Mutating a minibinder against the transcriptional regulator WhiB

The target was the transcriptional regulator WhiB from Actinomycetes.

Target sequence: MPCRVTDPELWFAEAPARLEEAKALCADCPLRVACLAGALDRGEPWGVWGGEIFDHGVVIARKRPRGRPRKVAA

Starting binder sequence: PSPELRRLLRALEGGDPTAREIEDFARAAMREGLTAEQLLAHLEEYDRRHRRRMTERQEKGLSKALFMAFLYRHQ

Backbone model:
């Protein structure tokens, strides 16, 4: 519902403030639990799912400001 | 698999399609008869099969596709 009326790119924004907007929109979504469960099961690398910010398969409280390096070698 | 689903999967293989590109392929595939549930299932299987071989860019693109397929399933 909330995620239908807003551009999906908001849930994958770089700016932390935009991600907080996405989290707030998800808070009342009736699909929140299913969305979150699927994202956890798949280990989503990024985005807001079920009201939570994901970073390489784990939920984080907030995204760090822009400028964080992506190029972590594995 | 449908021709448009194949195009979506190729776009994901190339990495980082936009939400607009994903929507275009998904809607075309659904016009060909693919349900949103089937689209989601195909993307989940693609994730399962290819996850270890994906670059980070490819993983991020697949995330967008999964997100949008989930939305379409619940329209």
């Amino acid at each position: 519902m909330p995620c239908r009326v807003t551009d999906p790119e908001l849930w994958f924004a770089e700016a932390p403030a935009r991600l907080e907007e996405a989290k707030a929109l998800c808070a009342d979504c009736p699909l929140r639990v299913a969305c979150l469960a699927g994202a956890l099961d798949r280990g989503e690398p990024w985005g807001v799912w079920g009201g939570e910010i994901f970073d390489h398969g784990v939920v984080i409280a907030r995204k760090r400001p822009r400028g964080r390096p992506r190029k972590v070698a594995a | 698999p449908s021709p448009e689903l194949r195009r979506l999967l190729r776009a994901l293989e190339g990495g980082d399609p936009t939400a607009r590109e994903i929507e275009d392929f998904a809607r075309a595939a659904m016009r060909e008869g693919l349900t949103a549930e089937q689209l989601l299932a195909h993307l989940e299987e693609y994730d399962r099969r290819h996850r270890r071989r994906m670059t980070e860019r490819q993983e991020k693109g697949l995330s967008k596709a999964l997100f949008m397929a989930f939305l379409y399933r619940h329209q």

All structures and binding changes described here were computed, not measured in the lab.

The first mutant changed the binder's glutamate 56 to glutamine, in its fourth helix, where the glutamate had no steady contact with the target. This mutation was predicted to be neutral for binding. Gln56 only grazed the target's His56, so its charge probably mattered little. The starting design remained the baseline.

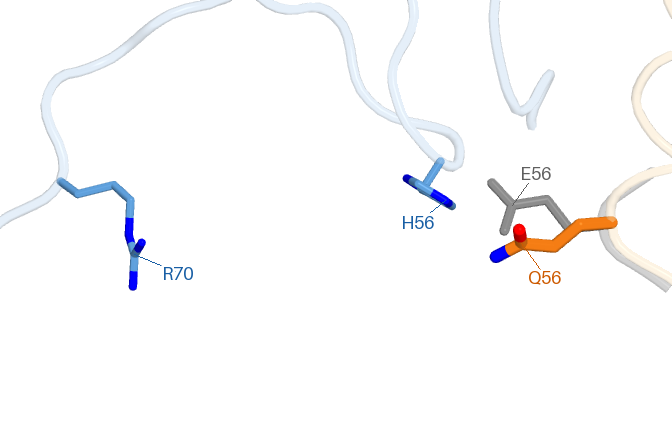
Glutamate 56 to glutamine near the target's His56 and Arg70, with the old side chain gray, the new one orange and target residues blue. Throughout, dashed lines are the polar contacts of just the one model drawn; some don't hold up in repeat predictions, and the text doesn't count them.

In the binder's second helix, alanine 19 was changed to isoleucine. The alanine had rested against the target's Glu9 and shared a backbone hydrogen bond with it. This mutant outperformed the baseline in predicted binding. Ile19 packed against both Pro8 and Glu9, and the binder's Leu71 gained contact with the target's Arg4. The larger hydrophobic side chain probably covered surface that alanine left exposed. The mutant became the baseline.

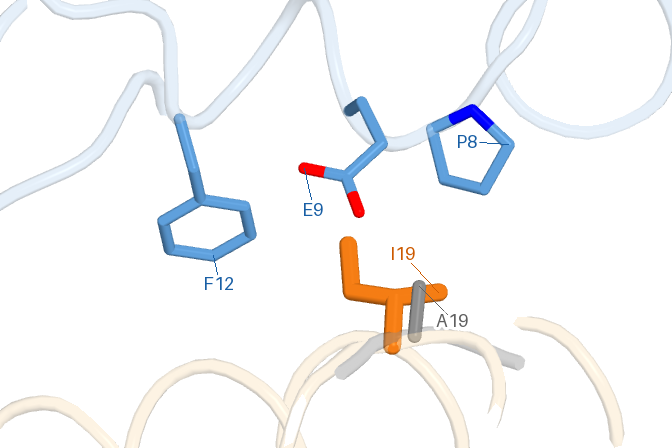
Alanine 19 to isoleucine, with the target's Pro8, Glu9 and Phe12.

The next mutant combined aspartate 16 to threonine, in a binder loop, with lysine 60 to arginine, in the fourth helix. Asp16 had no steady target contact, while Lys60 lay against the target's Trp46 and shared a backbone hydrogen bond with it. Predicted binding was judged better than the baseline's. Arg60 kept those contacts and added a salt bridge to the target's Glu14, and Thr16 brushed Trp46. The binder's Lys64 regained a salt bridge to the target's Glu9, though its Ser63 lost contact with the target's Pro45. Arginine's long reach may have helped, but neither mutation could be credited alone. Both were carried forward.

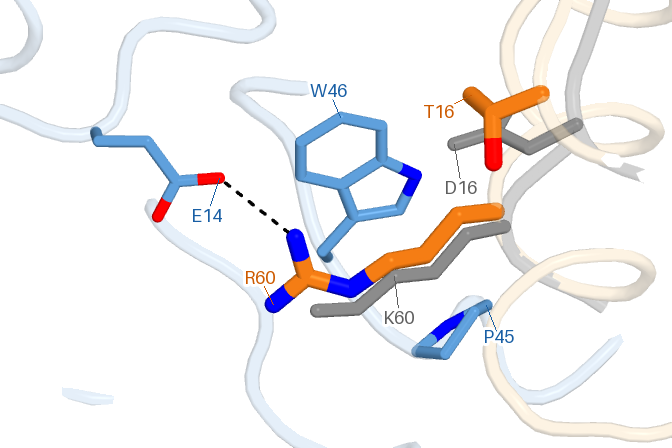
Aspartate 16 to threonine and lysine 60 to arginine, with the target's Glu14, Pro45 and Trp46.

Leucine 66 to phenylalanine was then paired with phenylalanine 70 to histidine, both in the fourth helix. Leu66 had touched the target's Arg42, and Phe70 its Met1, Leu31, Ala34 and Cys35. After these mutations, the binder showed a loss in predicted affinity. Phe66 still met Arg42 and the binder's Ser63 recovered the target's Pro45, but His70 held no steady contact. A polar ring plausibly suited that hydrophobic patch poorly, although the pair did not separate the two effects. The baseline stood.

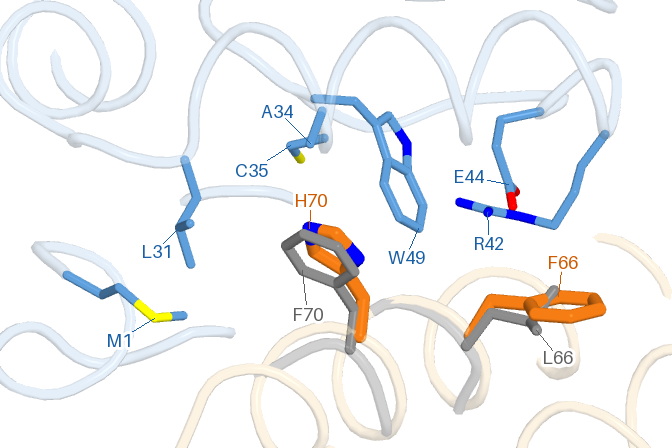
Leucine 66 to phenylalanine and phenylalanine 70 to histidine, with target residues including Met1, Leu31, Ala34, Cys35 and Arg42.

In the binder's third helix, glutamate 44 was changed to leucine. In the baseline, the glutamate made only slight contact with the target's Arg42. The mutation was predicted to leave binding about the same. Leu44 touched Arg42 just as lightly, and the binder's Leu66 lost its packing there. The opposite charges evidently contributed little at this point, and the mutation was not kept.

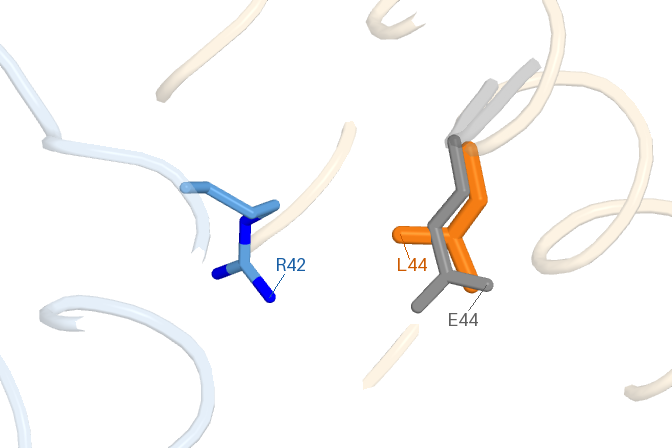
Glutamate 44 to leucine, with the target's Arg42.

Isoleucine 19 to histidine came together with serine 63 to tyrosine. Ile19 had packed against the target's Pro8 and Glu9, and Ser63, in the fourth helix, had hydrogen-bonded to the target's Glu44. This mutant fell far short of the baseline in predicted binding. It could not be placed reliably on the target, so its contacts were unknown. Tyrosine may have been too bulky for serine's place, or histidine a poor substitute for isoleucine. Both were discarded.

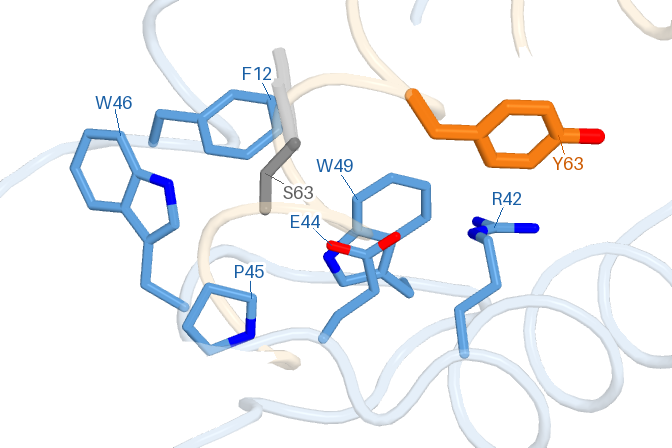
Serine 63 to tyrosine, overlaid on the baseline's pose, with target residues including Glu44, Pro45 and Trp46.

Another mutant changed isoleucine 19 to aspartate and leucine 71 to glutamate. Ile19 had covered the target's Pro8 and Glu9, while Leu71, in the fourth helix, lay against its Met1, Cys3 and Arg4. Predicted binding was judged far worse. No dependable bound arrangement emerged. Both mutations put a negative charge where a hydrophobic side chain had packed, and Asp19 might also have repelled Glu9, but the blame could not be divided. The baseline was unchanged.

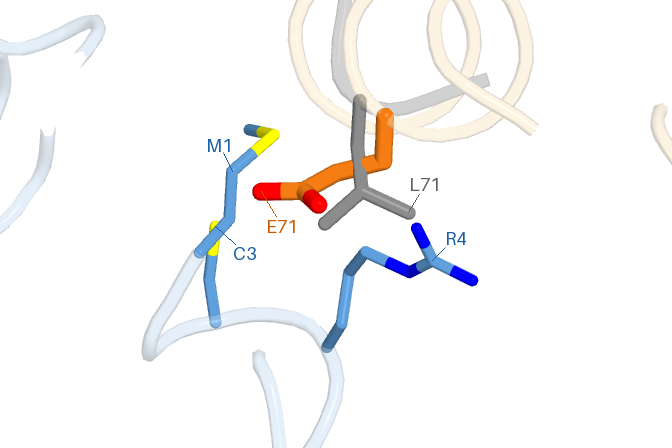
Leucine 71 to glutamate, overlaid on the baseline's pose, with the target's Met1, Cys3 and Arg4.

Serine 63 to valine replaced the binder side chain that hydrogen-bonded to the target's Glu44. After this mutation, the binder showed a large loss in predicted affinity. Its position on the target was uncertain. Valine has no hydroxyl to offer Glu44, and its branched shape may have crowded the site. Together with the earlier tyrosine, this suggested a need for something small and polar. Ser63 stayed.

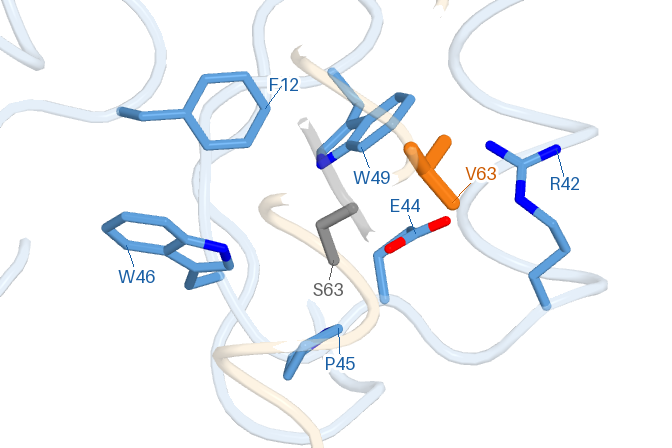
Serine 63 to valine, overlaid on the baseline's pose, with target residues including Glu44, Pro45 and Trp46.

Near the end of the fourth helix, histidine 74 was changed to isoleucine. The histidine had leaned on the target's Leu31. This mutation was predicted to be strongly detrimental to binding. Ile74 touched both Met1 and Leu31, but the binder's Phe70 lost the target's Leu31 and Ala34, and its Leu71 lost Met1. The new side chain seemed to gain contact at its neighbors' expense, and it was not kept.

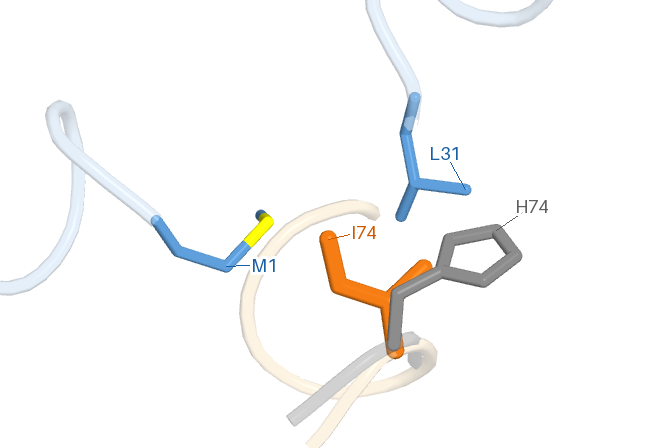
Histidine 74 to isoleucine, with the target's Met1 and Leu31.

Leucine 71 to isoleucine reshaped the binder side chain lying against the target's Met1, Cys3 and Arg4. This mutant roughly matched the baseline in predicted binding. Ile71 kept Cys3 and Arg4 but no longer reached Met1. With size and hydrophobicity preserved, the exact branching appeared unimportant. The baseline retained leucine.

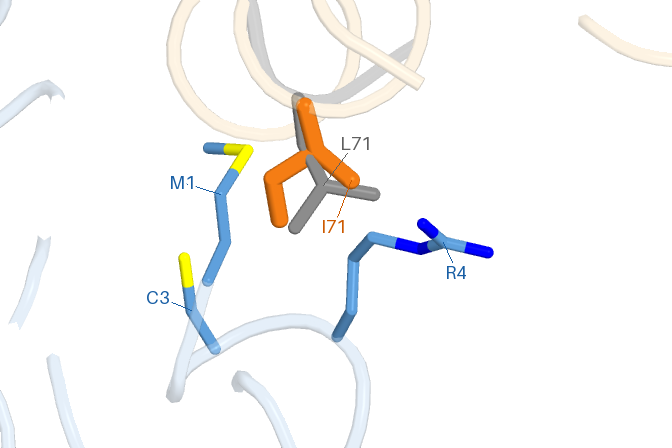
Leucine 71 to isoleucine, with the target's Met1, Cys3 and Arg4.

Leucine 66 to phenylalanine was next made alone, at the binder position facing the target's Arg42. Predicted binding was judged better than the baseline's. Phe66 packed on Arg42, while the binder's Ile19 gained the target's Phe12 and its Ser63 regained Pro45. An aromatic ring can lie favorably against arginine, which may have helped seat the binder. The result also pointed to His70 as the likely liability in the earlier pair. This mutant became the baseline.

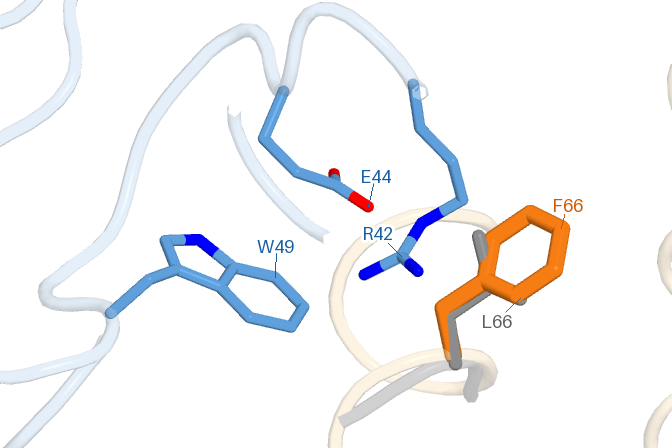
Leucine 66 to phenylalanine, with the target's Arg42, Glu44 and Trp49.

Arginine 60 was then changed to phenylalanine. The arginine had formed a salt bridge to the target's Glu14, along with packing and a backbone hydrogen bond at Trp46. After this mutation, predicted affinity dropped sharply. Phe60 preserved the Trp46 contacts but could not pair with Glu14. The binder's Thr16, Ser63 and Met68 also lost touch with the target's Trp46, Pro45 and Pro8, respectively. The missing charge and rigid ring may both have unsettled the interface, and Arg60 stayed.

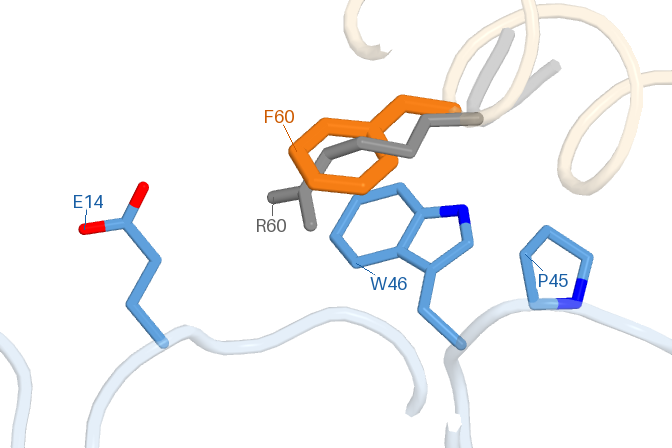
Arginine 60 to phenylalanine, with the target's Glu14, Pro45 and Trp46.

Phenylalanine 70 to tryptophan was combined with histidine 74 to aspartate. Phe70 had covered the target's Met1, Leu31, Ala34 and Cys35, while His74 touched Leu31 and shared a backbone hydrogen bond with Arg4. The pair was predicted to be highly detrimental to binding. Trp70 kept only Ala34 and Cys35, Asp74 kept Leu31 without the hydrogen bond, and the binder's Thr16 left the target's Trp46. An oversized ring or a charge beside hydrophobic surface could each have been responsible. Neither was kept.

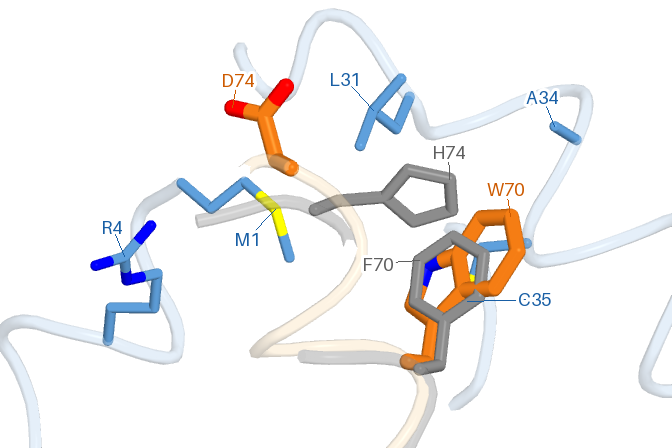
Phenylalanine 70 to tryptophan and histidine 74 to aspartate, with the target's Met1, Arg4, Leu31, Ala34 and Cys35.

Arginine 60 to methionine placed a flexible, uncharged side chain where the binder had engaged the target's Glu14 and Trp46. This mutant underperformed the baseline in predicted binding. Met60 held on to Trp46, but the salt bridge vanished, as did the binder's Thr16 contact with Trp46. The loss was smaller than with phenylalanine, perhaps because methionine fitted more easily, yet both results suggested that the Glu14 pairing mattered. Arginine was retained.

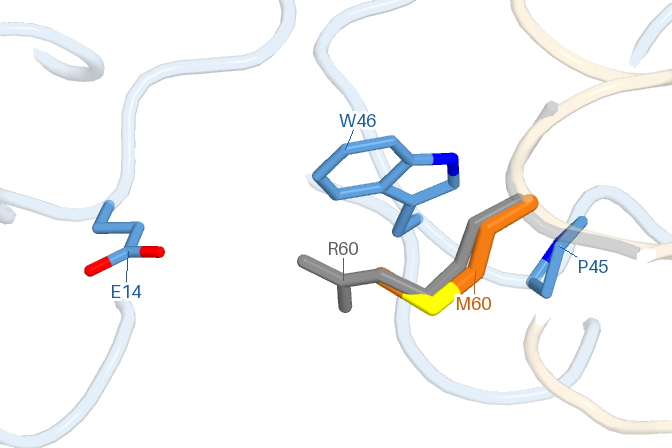
Arginine 60 to methionine, with the target's Glu14, Pro45 and Trp46.

In the fourth helix, lysine 64 was changed to arginine. The lysine had formed a salt bridge to the target's Glu9 while lying against Phe12 and Trp46. Predicted binding was judged far worse than the baseline's. Arg64 kept the same partners, although the binder's Thr16 and Ser63 lost the target's Trp46 and Pro45. These contacts hardly explained so large a drop, though arginine's broader tip may have fitted poorly. Lys64 stayed.

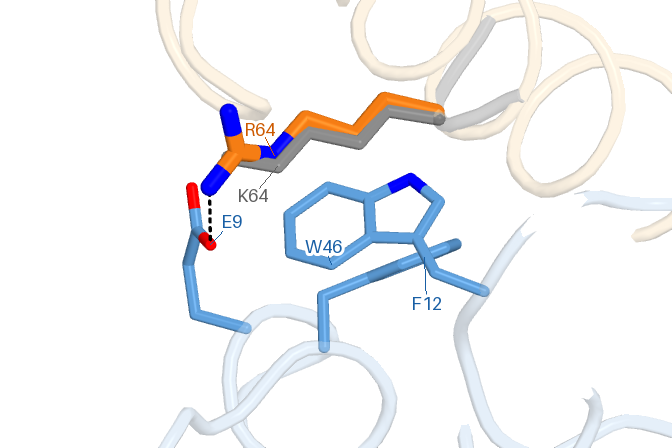
Lysine 64 to arginine, with the target's Glu9, Phe12 and Trp46.

Leucine 71 to valine shortened a binder side chain that, in this baseline, touched only the target's Cys3. After this mutation, predicted affinity was on a par with the baseline's. Val71 rested against the target's Arg4 instead. As with isoleucine, the position seemed to accept another aliphatic shape, and the baseline was unchanged.

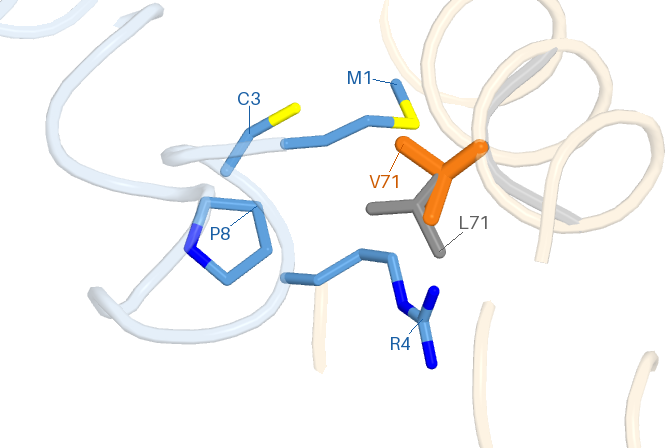
Leucine 71 to valine, with the target's Met1, Cys3, Arg4 and Pro8.

Isoleucine 19 to alanine restored the binder's original residue. Ile19 had packed against the target's Pro8, Glu9 and Phe12, with a backbone hydrogen bond to Glu9. This mutation was predicted to be detrimental to binding. Ala19 kept the Pro8 and Glu9 contacts but fell short of Phe12, again suggesting that hydrophobic bulk helped here. Ile19 was retained.

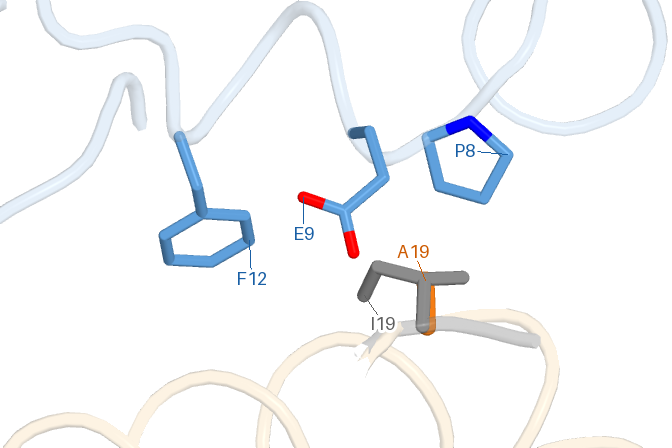
Isoleucine 19 to alanine, with the target's Pro8, Glu9 and Phe12.

The best design overall carried aspartate 16 to threonine, alanine 19 to isoleucine, lysine 60 to arginine and leucine 66 to phenylalanine. Its modelled interface was confident, and its predicted binding was far better than that of the starting design.

Final binder sequence: PSPELRRLLRALEGGTPTIREIEDFARAAMREGLTAEQLLAHLEEYDRRHRRRMTERQERGLSKAFFMAFLYRHQ

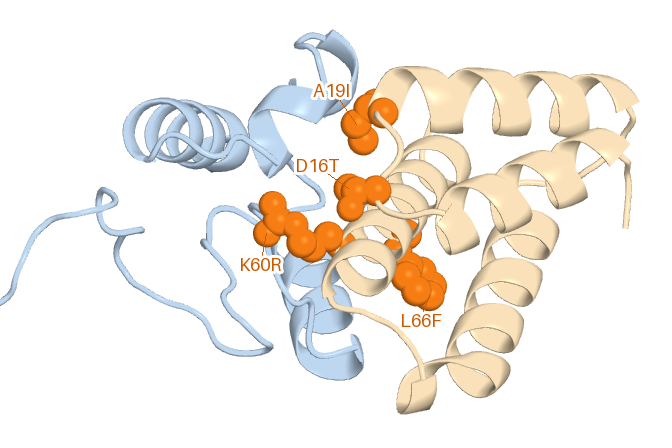
The final complex, with the target pale blue, the binder pale orange and the side chains that differ from the start as orange spheres.

Against this target, the predictions favored an interface carried mainly by the binder's fourth helix. They favored phenylalanine at 66 against the target's Arg42, and at 70 on the patch around Leu31, Ala34 and Cys35. The binder's Phe67, never mutated, packed among the target's Cys3, Pro8, Trp11, Phe12 and Trp49. Arginine at 60 paired with the target's Glu14, lysine at 64 with its Glu9, and a small serine at 63 with its Glu44, while histidine was preferred at 74 beside Leu31. Outside that helix, isoleucine at 19 covered the target's Pro8, Glu9 and Phe12, and Thr16 touched Trp46, though its own contribution was never isolated.

The predictions tolerated leucine, isoleucine or valine at binder position 71, and were indifferent to the changes tried at 44 and 56. They argued against shrinking residue 19, removing the charge at 60, putting valine at 63 or isoleucine at 74, and even exchanging lysine for arginine at 64. Less certainly, since these came in pairs, they disfavored polar or charged residues at 19 and 71, tyrosine at 63, histidine or tryptophan at 70, and aspartate at 74.